# Single and combined edits in a minibinder against a DUF2867 protein

The target was a DUF2867 domain-containing protein from Actinomycetota.

Target sequence: MPAIVQEREVPAHITAAGAMDRPDYVDLFTVVAGQAPGRSPEEWARTALSGAGVGGQILWRIVLGLRLEPSPDAIGGWTIGDRTPTWIRLEADSWLLRAHVVFSLDDERLSVATIIRYERPFAALVWSLASVVHRRAMPYLLSRAVAKLSEGSER

Starting binder sequence: DELVAAFAVPFSEDKVVVIVVYKDNGDYYPVFYLVDEDDLEDFKDNNGYDFFYVDDDDFLDFFFDN

The two are predicted to dock like this:
């Protein structure tokens, strides 16, 4: 089974990929043992975001108010801000805050950064609560993504 | 107003925030209640709720497909 850890520090190249001026919150989760070699950042993002069920949609769309609009330039409604062979940045915003998520590969190890800027004072309170849910959910979301990507490889 | 979901999230040593999602005329919105942990069962009883605790396995099932 994969092991997912929350990192204390965010590498400079991931911060740069995040492309957010003056962020108010950053976290990083890394898959330190997993069985999905050869997968692109975009494949990771599509797989991980498809794993969010009703509760995840309620958190994003209702609690955070994020505007997630399906389009050719979006994954699960999250706008693709930029991508390279080693990372992809997803973007969404609401009336409360702006959120960027970076899926980044380093030597086949996936890291996912969540980067938040508060646009209203109330956003700090809302995110302080939502981030508890987020930090509990991320290891499970990534573990499920590893499993799904490994199943596709082992046909 | 129709209750759609409710979540209990630890806030501090003795406090819990209950996030309640309501639906009204097709619009969804959250309401935040700050509740003493000792009062949480009375809060549930007085409001007629089932809600998800963020620490419970049922919460994770609610969050993920399959």
């Amino acid at each position: 089974m994969p092991a997912i850890v929350q990192e204390r520090e965010v590498p400079a190249h991931i911060t740069a990929a995040g492309a957010m001026d003056r962020p108010d919150y950053v976290d990083l989760f890394t898959v330190v043992a997993g069985q999905a070699p050869g997968r692109s950042p975009e494949e990771w993002a599509r797989t991980a975001l498809s794993g969010a069920g009703v509760g995840g949609q309620i958190l994003w769309r209702i609690v955070l108010g994020l505007r997630l609009e399906p389009s050719p330039d979006a994954i699960g409604g999250w706008t693709i801000g930029d991508r390279t062979p080693t990372w992809i940045r997803l973007e969404a915003d609401s009336w409360l805050l702006r959120a960027h998520v970076v899926f980044s590969l380093d030597d086949e190890r996936l890291s996912v950064a969540t980067i938040i800027r508060y646009e209203r004072p109330f956003a700090a309170l809302v995110w302080s609560l939502a981030s508890v849910v987020h930090r509990r959910a991320m290891p499970y979301l990534l573990s499920r993504a590893v499993a799904k990507l490994s199943e596709g490889s082992e046909r | 107003d129709e209750l759609v979901a409710a979540f209990a999230v630890p806030f501090s040593e003795d406090k819990v925030v209950v996030i309640v999602v309501y639906k009204d005329n097709g619009d969804y919105y959250p309401v935040f209640y700050l509740v003493d942990e000792d009062d949480l069962e009375d809060f549930k009883d007085n409001n007629g709720y089932d809600f998800f605790y963020v620490d419970d396995d049922d919460f994770l099932d609610f969050f993920f497909d399959n």

All structures and outcomes below are model predictions, and none was tested experimentally.

## 1. V31I

Binder Val31, in the third strand, had no stable contact with the target. For V31I, binding was expected to be weaker than that of the baseline, initially the starting binder. The candidate could not be placed reliably. The extra methyl group may have disturbed the binder's sheet, whose neighbouring Phe32 faced the target.

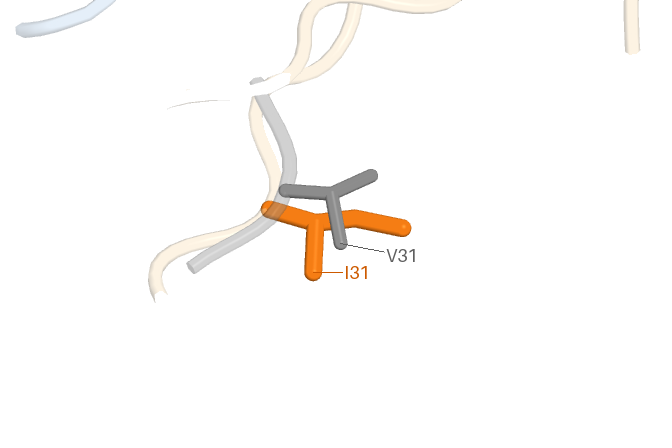
V31I, with the old side chain gray and the new one orange; target residues, blue in these close-ups, are too distant to appear. Only one of the repeated predictions is pictured each time, with dashes for its possible hydrogen bonds; the discussion ignores those that don't recur across predictions.

## 2. D1M

Asp1, at the binder's N-terminus, lay outside the interface. The predicted interface of D1M was about as good as the baseline's. Methionine also made no lasting contact, which probably explains the indifference, and the edit was not kept.

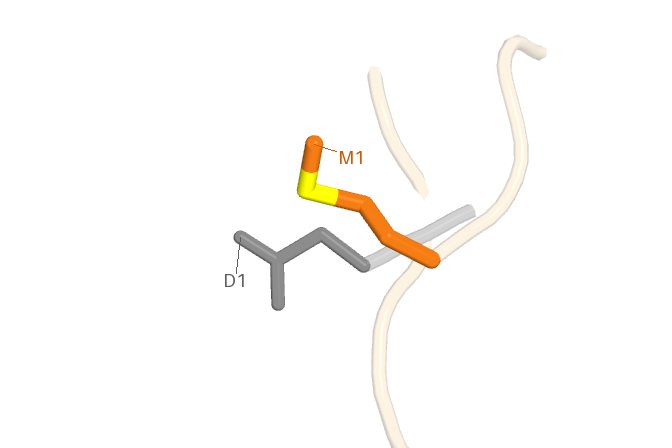
D1M, with no target residue near enough to draw.

## 3. D55F

Binder Asp55, in a loop, formed a salt bridge with target Arg136. The D55F candidate was predicted to bind worse than the baseline. No dependable binding mode emerged, possibly because a bulky, neutral ring left the arginine without an acidic partner.

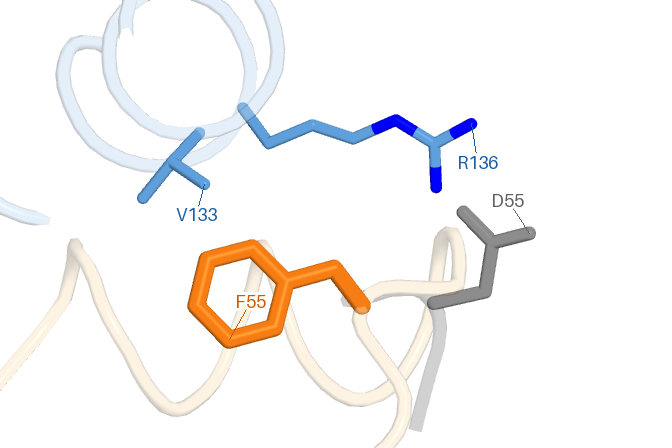
D55F laid onto the earlier design's pose, with target Val133 and Arg136.

## 4. D55N+L60D

This candidate changed both Asp55, the partner of target Arg136, and Leu60, which rested against target Tyr140 from the binder's second helix. With D55N+L60D, the binder was predicted to grip more tightly, and it became the baseline.

Asn55 only grazed Arg136, while Asp60 took over the salt bridge. The backbone of binder Asn66 gained a hydrogen bond to target Arg144, although some packing by binder Phe7, Phe63 and Phe64 was lost. The helix may have presented the charge better than the loop, but neither edit was tested alone.

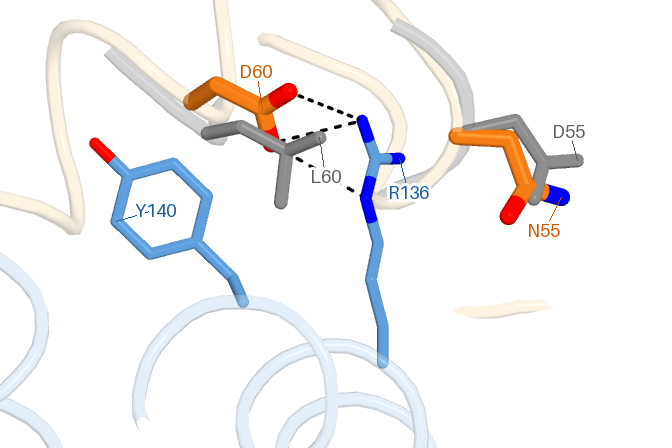
D55N+L60D, with target Arg136 and Tyr140.

## 5. F62E

Phe62, in the binder's second helix, lay against target Gly55 and Ile58 and made a backbone hydrogen bond to Gly55. For F62E, binding was expected to be stronger than the baseline's, and the edit was carried forward.

Glu62 made no persistent contact. Instead, binder Ala5 and Phe7 reached target Ile58, with Phe7 also covering Gly55, while Pro30 and Phe32 left target Val63. The first strand appeared to fill the vacated space, though the contacts did not clearly explain the gain.

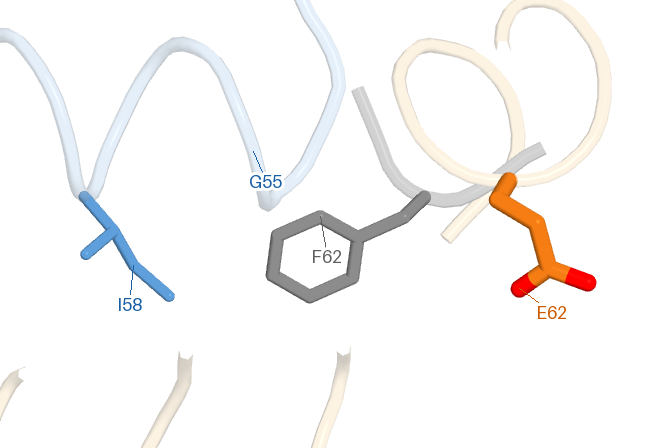
F62E, with target Gly55 and Ile58.

## 6. V9L+F11K+S12D

All three edits fell in the binder's first strand. Val9 sat against target Leu129 and Val132, whereas Phe11 and Ser12 had no stable contacts in this baseline. The predicted interface of V9L+F11K+S12D was far worse than the baseline's, and no reliable placement was found. A longer residue at position 9 may have fitted poorly, but the new charges could also have contributed.

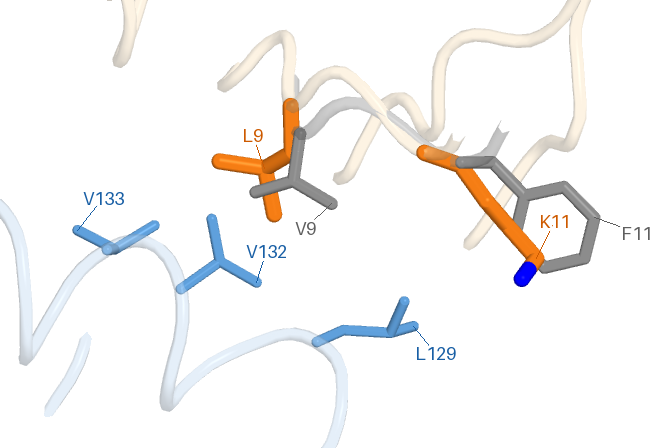
The V9L and F11K edits, with target Leu129, Val132 and Val133.

## 7. V21I

Binder Val21, in the second strand, nestled against target Ile58 and Ile62. V21I was predicted to bind far worse than the baseline, and its position on the target was uncertain. Because isoleucine is also hydrophobic and β-branched, the loss pointed to limited room rather than unsuitable chemistry.

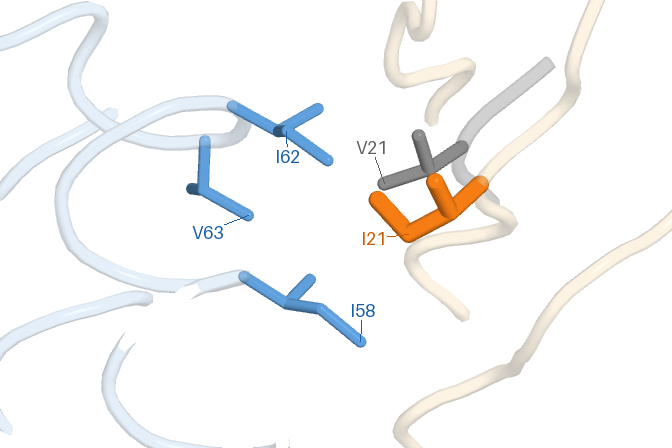
V21I, with target Ile58, Ile62 and Val63.

## 8. F11K+Y49L+E62F

Binder Phe11 in the first strand, Tyr49 in a loop and Glu62 in the second helix all lacked steady target contacts. With F11K+Y49L+E62F, a tighter grip was predicted, and this candidate replaced the baseline.

Lys11 brushed target Leu125, Ser128 and Leu129, and Leu49 stayed out of the interface. The restored Phe62 regained its backbone hydrogen bond and its packing on target Gly55 and Ile58, apparently displacing binder Ala5 and Phe7. Binder Pro30 and Phe32 returned to target Val63, and Pro10 met Val132. Since removing Phe62 had also helped, the gain could not be assigned to its return.

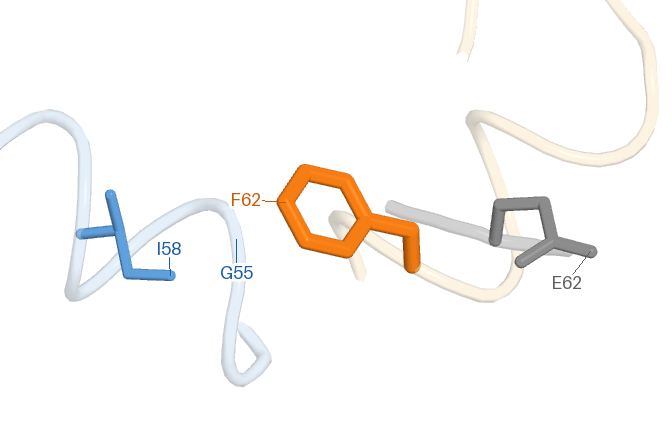
The E62F edit, with target Gly55 and Ile58.

## 9. V9I+L49Y+N66D

In the binder, strand residue Val9 touched target Val132, loop residue Leu49 had no contact, and the terminal Asn66 hydrogen-bonded through its backbone to target Arg144. For V9I+L49Y+N66D, binding was expected to be much weaker than the baseline's.

Ile9 spread across target Leu129, Val132 and Val133, while binder Pro10 lost Val132. Tyr49 made no contact, and Asp66 kept the backbone bond. Broader packing was evidently no guarantee of improvement, and the responsible edit remained unclear.

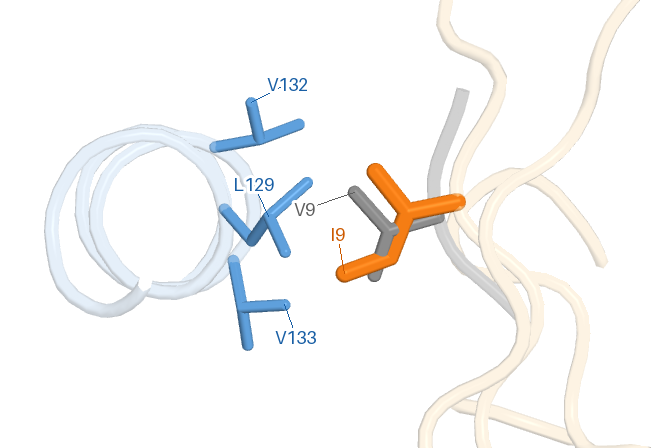
The V9I edit, with target Leu129, Val132 and Val133.

## 10. F7V+F63K

Phe7, in the binder's first strand, contacted target Leu59 and Val63. Phe63, in its second helix, lay against target Gly55, Gly56, Leu59, Val133 and Ala137, with backbone hydrogen bonds to Gly53 and Gly56. The predicted interface of F7V+F63K was much poorer than the baseline's, with no trustworthy binding mode. Burying lysine in this nonpolar pocket was probably costly, although shrinking Phe7 may have mattered too.

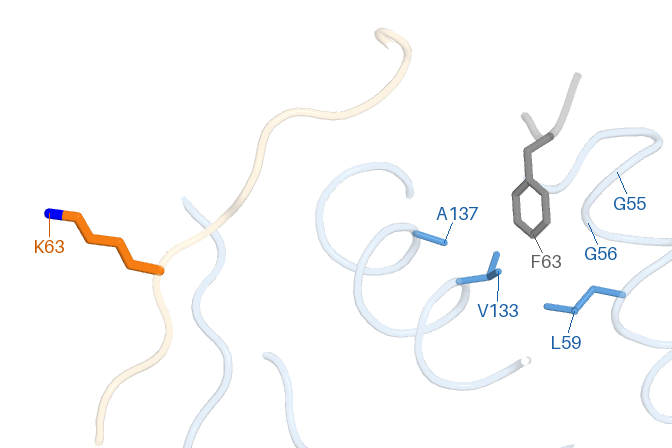
The F63K edit laid onto the earlier design's pose, with target Gly55, Gly56, Leu59, Val133 and Ala137.

## 11. P10A+P30I+V54G

Binder strand residues Pro10 and Pro30 touched target Val132 and Val63, respectively, and loop residue Val54 touched target Val133. P10A+P30I+V54G was predicted to bind far worse than the baseline and could not be docked with confidence. Replacing two prolines and adding a glycine may have loosened the backbone while disturbing hydrophobic packing.

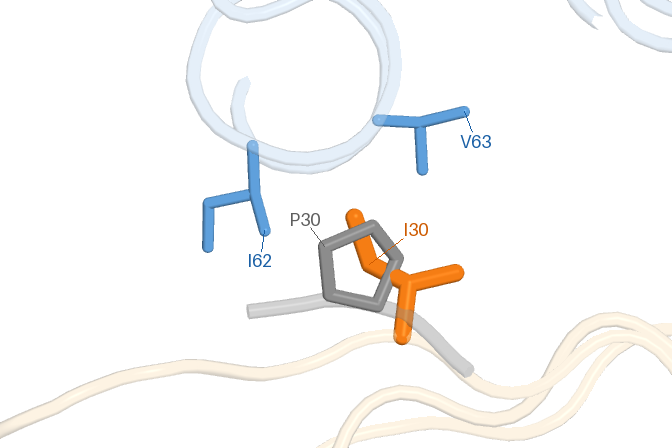
The P30I edit, with target Ile62 and Val63.

## 12. F51K

Phe51 occupied a binder loop and had no lasting target contact. With F51K, the binder was predicted to hold the target more tightly, and it became the baseline.

Lys51 also stayed clear of the target. Binder Phe59 gained packing on target Arg136, and Phe62 added a backbone hydrogen bond to target Val54. Binder Pro10 and Val54 lost their packing, and Phe63 lost its bond to target Gly56. The benefit was presumably indirect, perhaps from lysine suiting the loop in this very acidic binder.

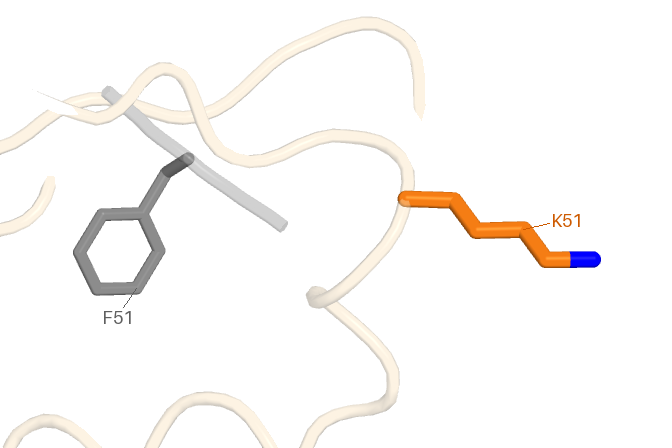
F51K, with the old binder laid onto the new pose and no target residue within drawing range.

## 13. Y53L

Binder Tyr53, another loop residue, made no stable target contact. For Y53L, binding was expected to be far weaker than the baseline's. Leu53 made none either, but binder Phe32 lost target Phe122. That hardly explained so large a drop, and the tyrosine may have supported the binder's own fold.

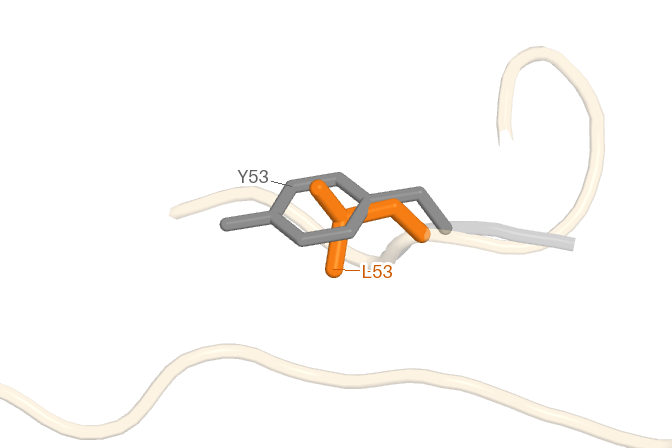
Y53L, with no target residue close enough to show.

## 14. D1M+V9L+N55G

The binder's terminal Asp1 and loop residue Asn55 had no steady contacts, while strand residue Val9 lay against target Leu129 and Val132. The predicted interface of D1M+V9L+N55G was far worse than the baseline's.

Met1 and Gly55 remained uninvolved, Leu9 exchanged target Val132 for Val133, and binder Pro10 picked up Val132. Binder Phe64 lost target Leu141. As D1M had earlier been neutral, the larger leucine or the flexible glycine seemed the likelier cause.

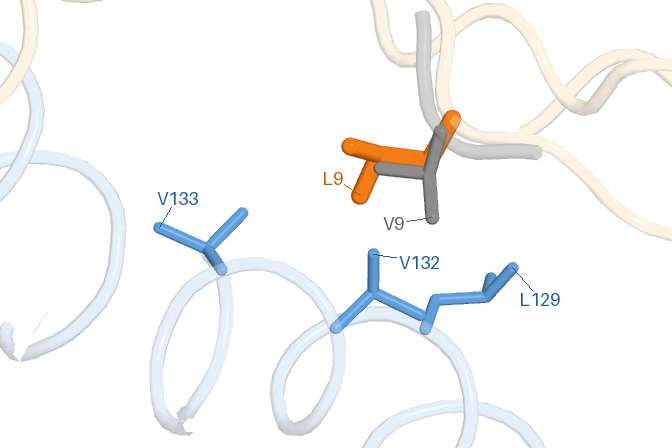
The V9L edit, with target Leu129, Val132 and Val133.

## 15. D45K

Asp45, in the binder's first helix, was not part of the interface. D45K was predicted to bind about as well as the baseline and was not retained. Lys45 likewise made no contact, so adding positive charge did not appear to help everywhere.

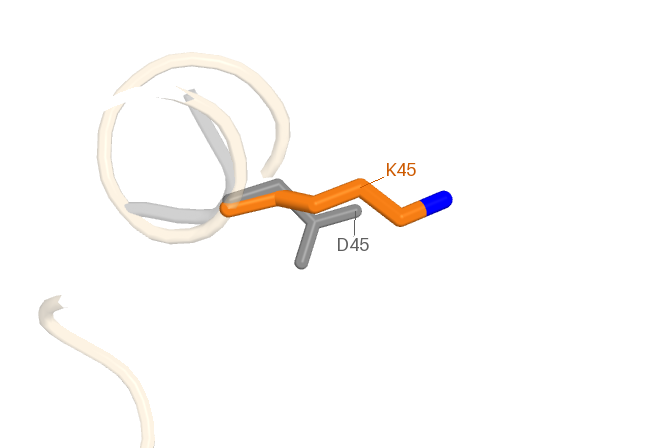
D45K, with no target residue nearby to draw.

## 16. V9L+V21I+D50P

On the binder's strands, Val9 contacted target Leu129 and Val132, and Val21 contacted target Ile62. Loop residue Asp50 had no contact. With V9L+V21I+D50P, a much looser grip than the baseline's was predicted.

Leu9 again moved from Val132 to Val133, Ile21 added target Ile58, and Pro50 stayed uninvolved. Binder Asp56 gained a salt bridge to target Arg136, but Phe62 traded its backbone bond to target Val54 for packing. V21I, unfavorable alone, plausibly contributed.

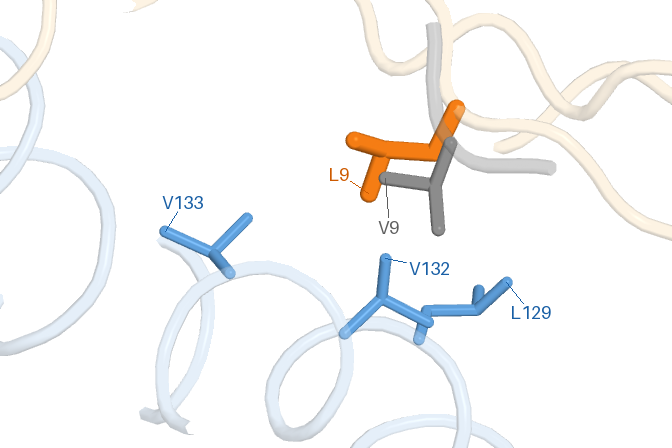
The V9L edit, with target Leu129, Val132 and Val133.

## 17. I19L+V21I+D45K

In the binder's second strand, Ile19 lightly touched target Val63 and Leu129, and Val21 rested on target Ile62. Helix residue Asp45 had no contact. For I19L+V21I+D45K, binding was expected to be much weaker than the baseline's.

Leu19 grazed target Val133, Ile21 shifted to Ile58, and Lys45 made no contact. Binder Val9 and Val17 left target Leu129 for Arg136 and Val132, respectively, and Phe32 lost Phe122. The sheet appeared to have slipped, probably through the strand edits, since D45K alone was neutral.

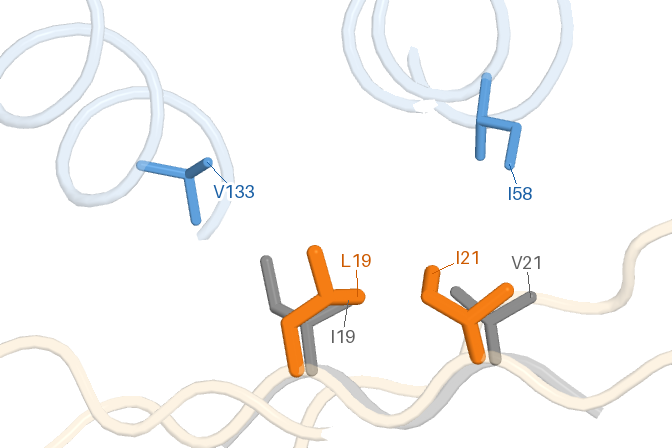
The V21I and I19L edits, with the old binder laid onto the new pose and target Ile58 and Val133 drawn.

## 18. I19L

This candidate changed only binder Ile19, the strand residue at the edge of target Val63 and Leu129. The predicted interface of I19L was far worse than the baseline's, and no reliable complex was obtained. Leucine has the same size but lacks β-branching, so side-chain shape or strand stability probably mattered.

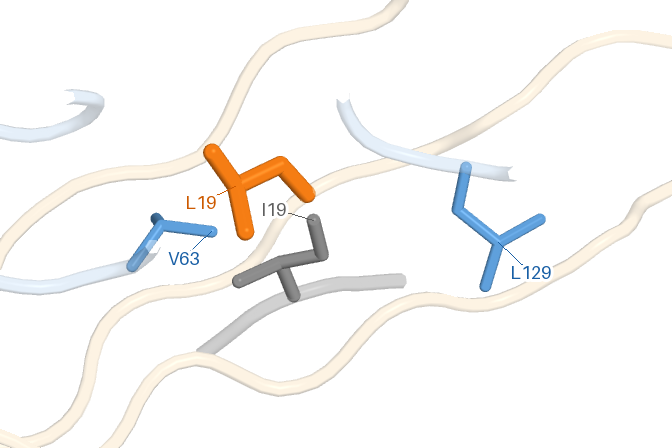
I19L, with target Val63 and Leu129.

## The best design and the target's preferences

Candidate 12 was the best overall, carrying F11K+Y49L+F51K+D55N+L60D. It had a confidently modelled interface and was predicted to bind far better than the starting binder.

Final binder sequence: DELVAAFAVPKSEDKVVVIVVYKDNGDYYPVFYLVDEDDLEDFKDNNGLDKFYVNDDDFDDFFFDN

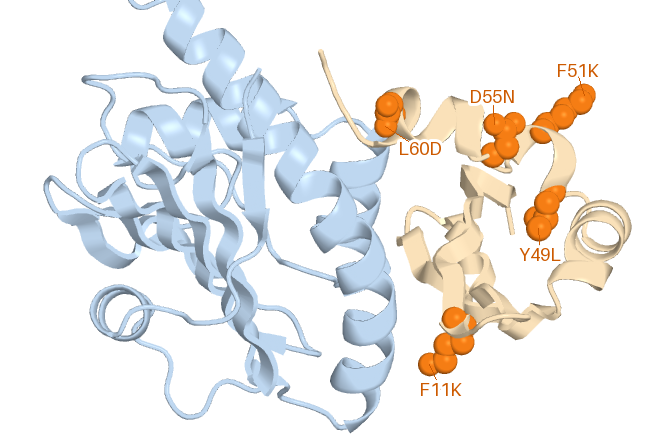
The final complex, with the target pale blue, the binder pale orange and side chains that differ from the start as orange spheres.

The predictions favored a closely fitted hydrophobic sheet against the target's helices. Binder Val9 and Val17 covered target Leu129, with Val9 also on Val132. Binder Val21, Tyr28 and Pro30 met target Ile62, and Phe32 spanned target Val63, Phe122, Val126 and Leu129. Compact, β-branched residues suited positions 9 and 21, as isoleucine suited position 19. V21I and I19L each caused large predicted losses alone, and every combination that enlarged Val9 fared badly.

The favored design also used aromatic residues near its C-terminus. Binder Phe62 and Phe63 lay over target Gly55, where the absence of a side chain allows close approach, and made backbone hydrogen bonds to the target's Gly53–Gly55 stretch. Phe62 was replaceable in one background, whereas lysine at position 63, tried only alongside F7V, looked unsuitable. Binder Phe64 covered target Ala137, Tyr140 and Leu141, while Asp65 and Asn66 supplied hydrogen bonds to target Gly51, Tyr140 and Arg144.

Near target Arg136, the predictions favored Asn55 with Asp60 and disfavored phenylalanine at position 55, although the final model showed packing by binder Phe59 rather than a stable salt bridge. Away from the interface, they favored lysine at position 51 and argued against replacing Val31 with isoleucine or Tyr53 with leucine, probably because these residues shape the surface that the binder presents.